# Designing a nanobody against a tail assembly chaperone

The target was a tail assembly chaperone, possibly a single domain of the full protein. Its site combined an exposed strand edge with a neighbouring helix.

Target sequence: MATKTTTARKPAAKKQPSAAELARREAQSKRDTGAPQPVHVEVMGIALDVDPTDVDDFDAMVAMEQGDYRPMLELLIPDEGEREAALTALREESGKLRYSKVVEFVQSVFQSLRQGN

Starting nanobody sequence: DVQLVESGGGLVQPGGSLRLSCAASGRGFSDYSMGWFRQAPGKEREFVVAIFKSIIFYDAVSLEGRFTISRDNAKNTVYLQINSLRPEDTAVYYCASRRRVLLSPGSWGYRYDYWGQGTLVTVSS

All structures were computed, and each change was judged from a model's assessment of the interface, without measurement. Numbering runs sequentially along each chain and follows no antibody scheme. Each design was made from the template, the best design up to that point.

## CDR2 and the CDR3 loop

For lysine 53 to threonine in the nanobody's CDR2, predicted binding was far lower. Lys53 had rested against the target's helical Thr88, whereas the variant had no dependable placement. The shorter, branched threonine may have lacked the reach or disturbed the loop.

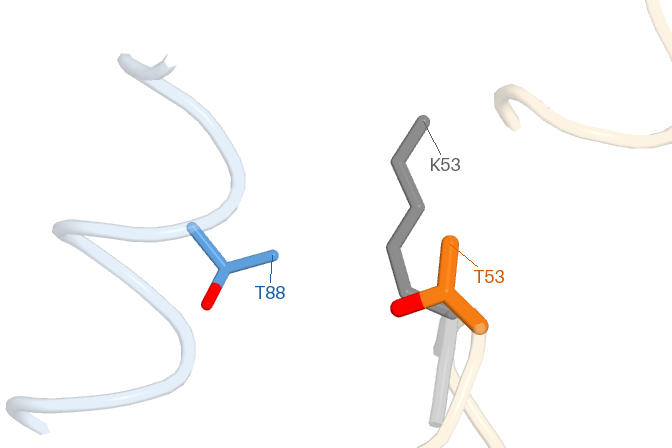
Lysine 53 to threonine near target Thr88, overlaid on the earlier pose, with the old side chain gray, the new one orange and target residues blue. These views use one predicted model apiece and draw its polar contacts as dashes; some don't hold up in repeat predictions, and the text doesn't count them.

Glycine 106 to isoleucine, in CDR3, roughly matched the template in predicted binding. The nanobody docked differently, but neither residue held a lasting contact with the target. The template kept glycine.

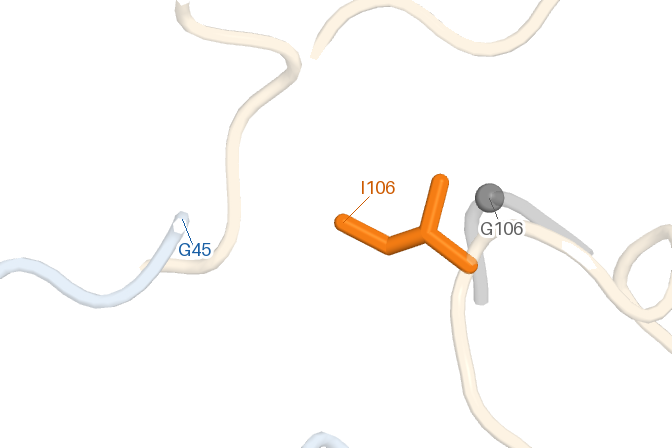
Glycine 106 to isoleucine near target Gly45, with the old binder overlaid on the new pose.

Relative to the template, serine 54 to proline greatly weakened the predicted association. This CDR2 serine had only grazed the target's Thr7, yet the variant could not be placed reliably. Proline restricts the backbone and may have distorted the loop.

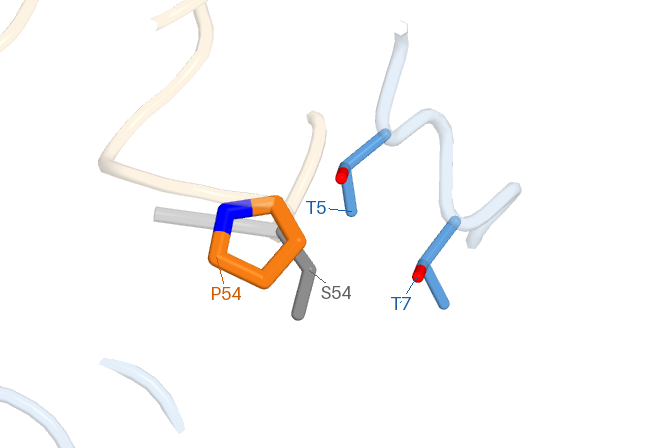
Serine 54 to proline near target Thr5 and Thr7, overlaid on the earlier pose.

## The helix face and strand edge

With isoleucine 55 to valine, isoleucine 56 to leucine and leucine 103 to phenylalanine, the modelled grip was far looser. In CDR2, Ile55 had lain against the target's Glu84 and Ala85, while Ile56 brushed its N-terminal segment. In CDR3, Leu103 had nestled among target Ile46, Leu48, Ile77 and Glu82, with a backbone hydrogen bond to Ala47. A ring might have crowded that largely hydrophobic pocket, but no clear pose emerged and no replacement could be singled out.

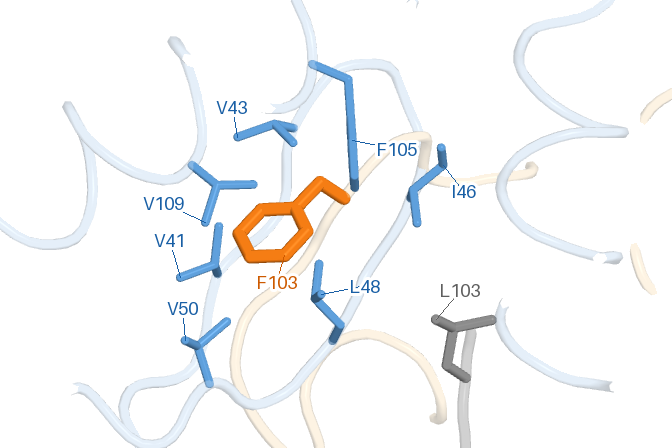
Leucine 103 to phenylalanine, overlaid on the earlier pose, with target residues including Ile46, Leu48 and Phe105.

For lysine 53 to phenylalanine, isoleucine 55 to phenylalanine and tryptophan 108 to glutamate, predicted binding fell sharply, leaving the docking uncertain. The CDR2 residues had faced the target helix, while CDR3's Trp108 had pressed against and hydrogen-bonded to target Asp49. Glutamate could repel that aspartate, although it was not tested alone.

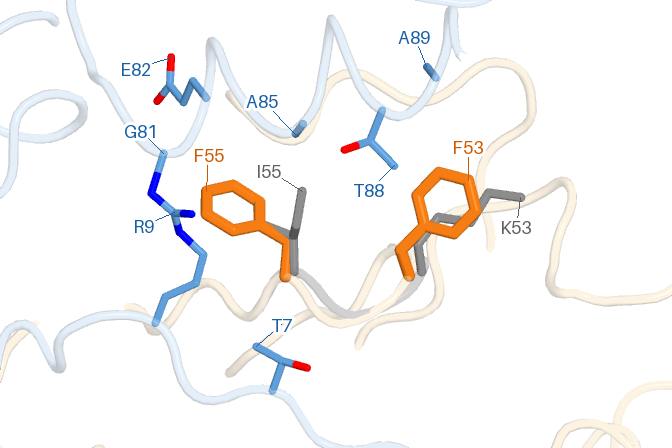
Lysine 53 and isoleucine 55 to phenylalanine, overlaid on the earlier pose, near target Glu82, Ala85, Thr88 and Ala89.

Serine 54 to isoleucine badly underperformed the template in predicted binding, with no reliable pose. Serine's faint contact with target Thr7 did not explain this. Like proline, the branched isoleucine may have suited the loop's backbone shape poorly.

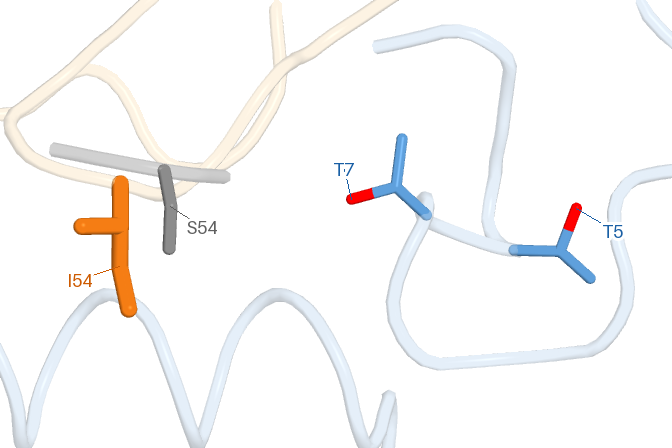
Serine 54 to isoleucine near target Thr5 and Thr7.

Together, phenylalanine 52 to glycine, arginine 99 to lysine and leucine 103 to phenylalanine greatly weakened the predicted association. CDR2's Phe52 had covered target Ala89, and CDR3's Arg99 had skimmed Gly45. The variant found no settled position. Losing the ring at 52 and enlarging the pocket residue at 103 were both plausible causes.

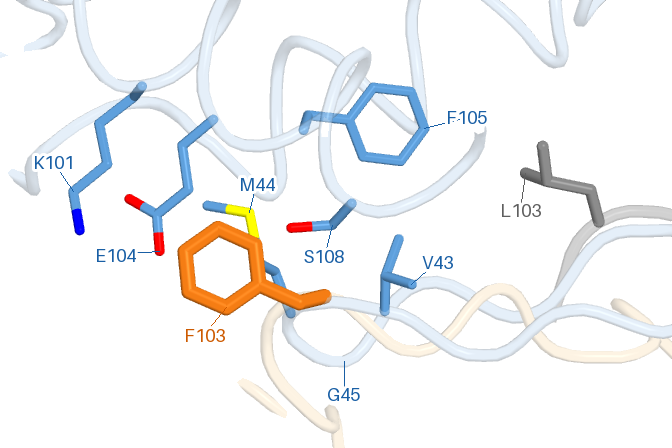
Leucine 103 to phenylalanine, overlaid on the earlier pose, with target residues including Val43, Met44 and Phe105.

The variant combining phenylalanine 52 to tryptophan, lysine 53 to phenylalanine and isoleucine 55 to phenylalanine had a far looser predicted grip. The original residues had met target Ala89, Thr88, and Glu84 with Ala85, respectively. No trustworthy complex emerged, perhaps because the loop could not accommodate so many rings at once.

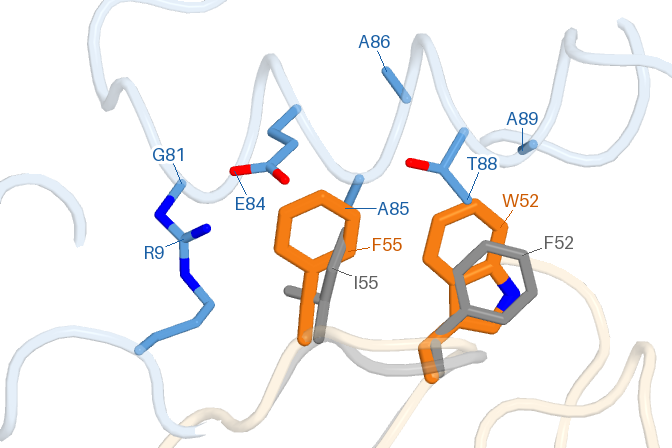
Phenylalanine 52 to tryptophan and isoleucine 55 to phenylalanine, overlaid on the earlier pose, near target Glu84, Ala85, Thr88 and Ala89.

For phenylalanine 52 to isoleucine, arginine 100 to asparagine and leucine 102 to isoleucine, computed binding was far lower and the pose unresolved. Phe52 had covered target Ala89. In CDR3, Arg100 had lain against Gly45 and Ala89, hydrogen-bonding to the latter's backbone, while Leu102 lightly met Ala47. The loss could not be assigned to one replacement.

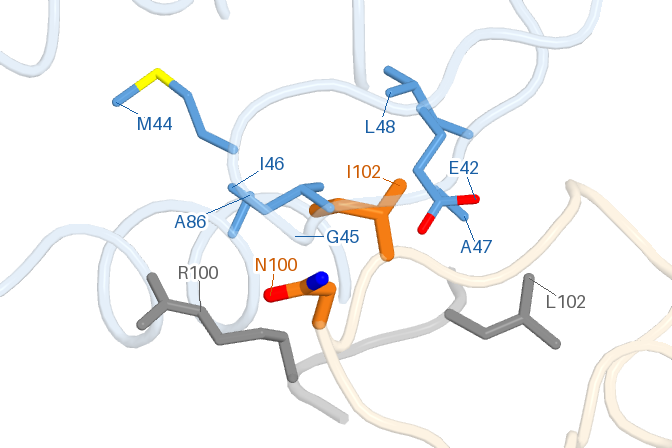
Arginine 100 to asparagine and leucine 102 to isoleucine, overlaid on the earlier pose, near target Gly45, Ile46 and Ala47.

Isoleucine 55 to phenylalanine, alone, outperformed the template in predicted binding. The ring kept the contacts with target Glu84 and Ala85 and also reached Thr88, suggesting that a broad, flat side chain suited the helix surface around the small alanine. As the pose shifted, the nanobody's Arg98 and Arg100 gained hydrogen bonds to the backbones of target Gly45 and Met44, respectively. Trp108 met target His40, and framework Leu63 left Ala12.

This design became the template. The earlier losses in designs containing Phe55 therefore probably arose from the accompanying replacements or their combination.

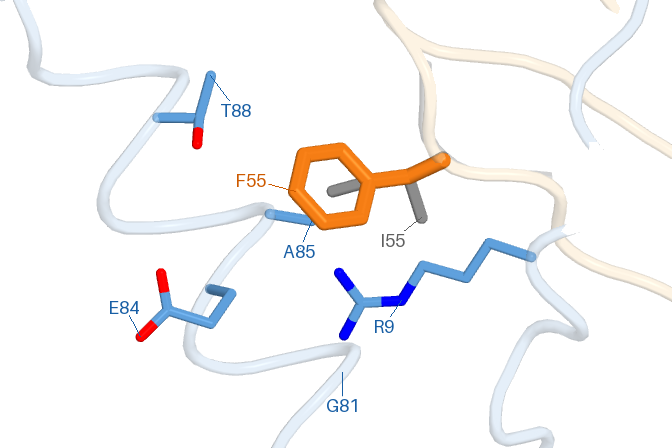
Isoleucine 55 to phenylalanine near target Glu84, Ala85 and Thr88.

## CDR3 along the strand

Relative to the new template, valine 101 to glutamine greatly weakened the predicted association and left no credible pose. Val101 had formed backbone hydrogen bonds with target Gly45 and Ala47, like an added strand, with its side chain against Ile46. Valine favors extended backbones, and the longer, polar glutamine probably suited both the pairing and its hydrophobic neighbour less well.

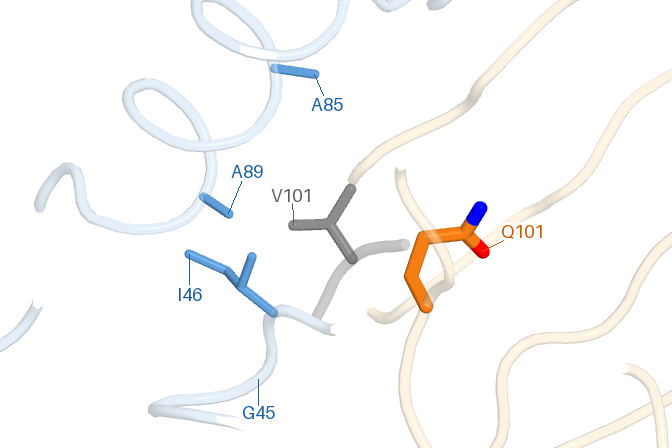
Valine 101 to glutamine near target Gly45, Ile46, Ala85 and Ala89.

With isoleucine 56 to valine, arginine 100 to glycine and arginine 111 to tyrosine, the modelled grip was tighter. In CDR3, Tyr111 lay against target His40 and hydrogen-bonded to it, replacing arginine's salt bridge to Glu42. Gly100 only skimmed Gly45, giving up arginine's packing there and on Ala89, and its hydrogen bond to Met44. Val56 brushed Thr5 and Ala8, where isoleucine had rested on Thr7.

The pose shifted, costing Arg98 its bond to Gly45 and Trp108 its packing against His40 and Ala47. Tyrosine's ring and hydroxyl may have complemented histidine well, but the contacts did not clearly explain the gain. All three replacements entered the template.

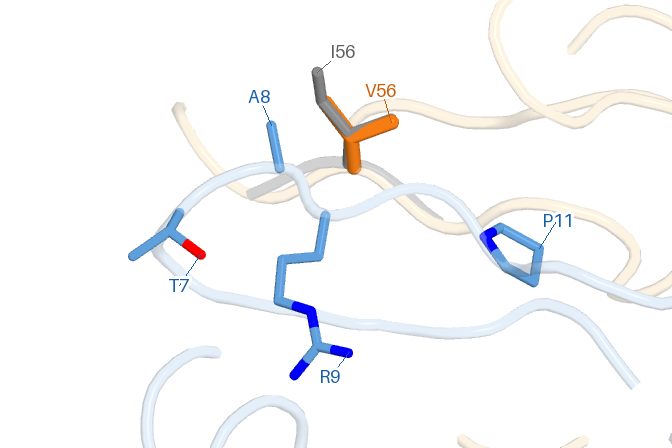
Isoleucine 56 to valine near target Thr7, Ala8, Arg9 and Pro11.

For glycine 100 to valine, leucine 102 to proline and tyrosine 111 to isoleucine, predicted binding was far lower, with no dependable placement. Gly100 had grazed target Gly45, and Leu102 had grazed Lys4, His40 and Ala47. Proline could have bent the segment paired with the target strand, while isoleucine could not reproduce tyrosine's hydrogen bond to His40. Their effects were not separated.

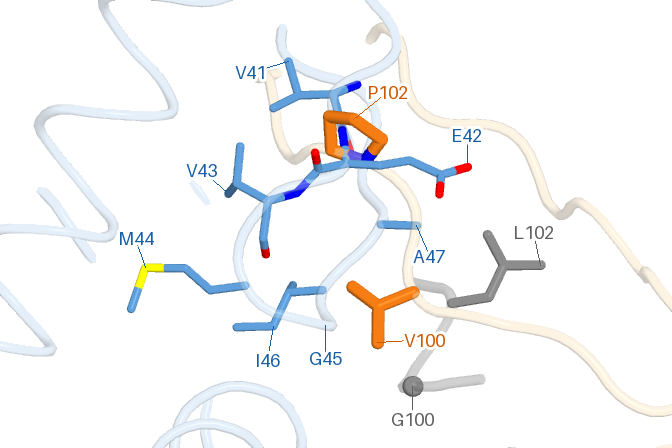
Glycine 100 to valine and leucine 102 to proline, overlaid on the earlier pose, beside target Val41 through Ala47.

## The interface margins

Glycine 106 to isoleucine underperformed this template in predicted binding. Glycine had lightly touched target Ala20, whereas isoleucine made no persistent contact in the shifted pose. Since the same replacement had been about neutral earlier, its cost apparently depended on the surrounding sequence and pose.

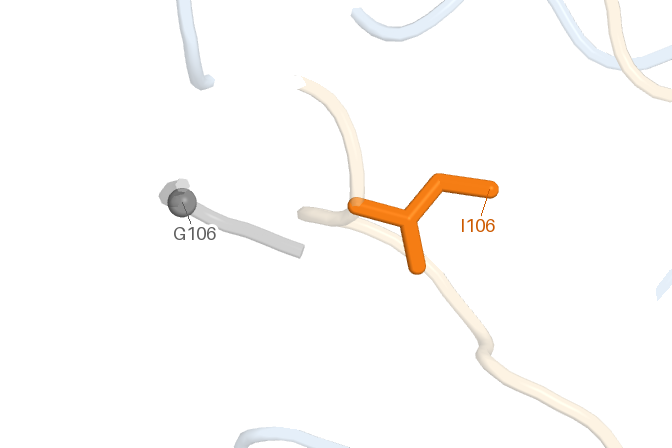
Glycine 106 to isoleucine, with the old binder overlaid on the new pose and no target residue close enough to draw.

Relative to the template, serine 30 to arginine, serine 54 to aspartate and serine 104 to glycine strengthened the predicted association. Neither position 30, in CDR1, nor position 54 held a steady target contact before or after. In CDR3, Gly104 kept the backbone hydrogen bond to target Glu82 but lost serine's side-chain bond, and the pose shifted. The contacts did not explain the gain, though aspartate and glycine both suit turns and may have eased the loops. All three replacements were carried forward.

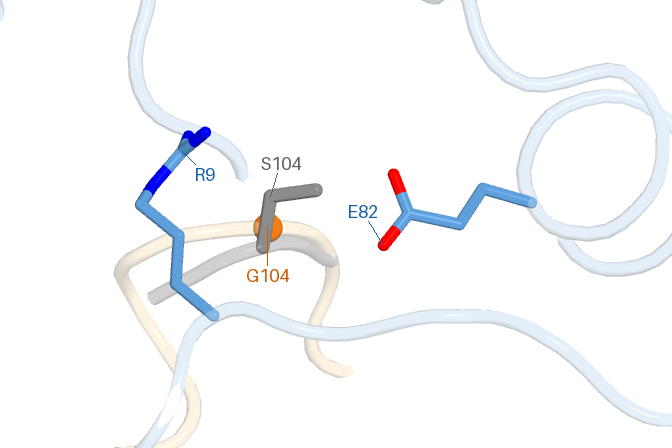
Serine 104 to glycine near target Arg9 and Glu82, with the old binder overlaid on the new pose.

The variant with glycine 28 to threonine, lysine 53 to phenylalanine and glycine 106 to isoleucine had a far looser predicted grip and no reliable pose. CDR1's Gly28 had made no lasting contact, while Lys53 and Gly106 had only brushed target Thr88 and Asp49, respectively. Such light contacts did not account for the loss, and altered loop shapes remained a possibility.

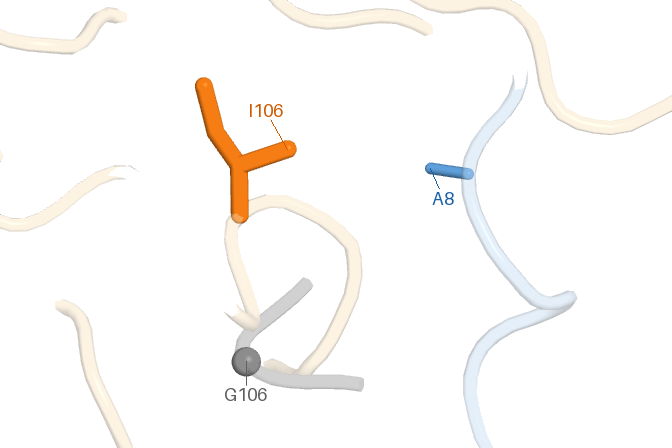
Glycine 106 to isoleucine near target Ala8, overlaid on the earlier pose.

## The resulting interface

The best design carried Arg30, Asp54, Phe55, Val56, Gly100, Gly104 and Tyr111. Its predicted binding was far better than the starting nanobody's, although the modelled interface was only moderately confident.

Final nanobody sequence: DVQLVESGGGLVQPGGSLRLSCAASGRGFRDYSMGWFRQAPGKEREFVVAIFKDFVFYDAVSLEGRFTISRDNAKNTVYLQINSLRPEDTAVYYCASRRGVLLGPGSWGYYYDYWGQGTLVTVSS

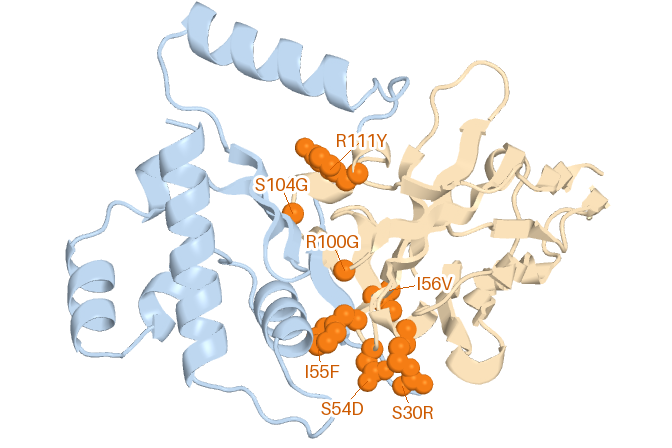
The final complex, with the target pale blue, the binder pale orange and side chains differing from the start shown as orange spheres.

The predictions favored a CDR3 paired through its backbone with target Gly45 and Ala47. Its compact, hydrophobic Val101 lay against Ile46, Leu102 against Ala47, and Leu103 in the pocket of Ile46, Leu48, Ile77 and Glu82. Around this core, the nanobody's positively charged Arg98 paired with target Glu42, and the Gly104 backbone bonded to Glu82. Aromatic Tyr111 met His40, while Tyr110 met Ser18 and Ala19.

On the target helix, the predictions favored CDR2 rings: Phe52 on Ala89, Phe57 on Glu82, and Phe55 across Glu84, Ala85 and Thr88. Phe55 was the only gain isolated to a single replacement.

The predictions disfavored glutamine at nanobody position 101, threonine at 53, proline or isoleucine at 54 and, in a later template, isoleucine at 106. Replacing Phe52, introducing phenylalanine at 53 or 103, and placing proline at 102 or glutamate at 108 also accompanied large predicted losses, but only in combinations, so those cautions were less certain.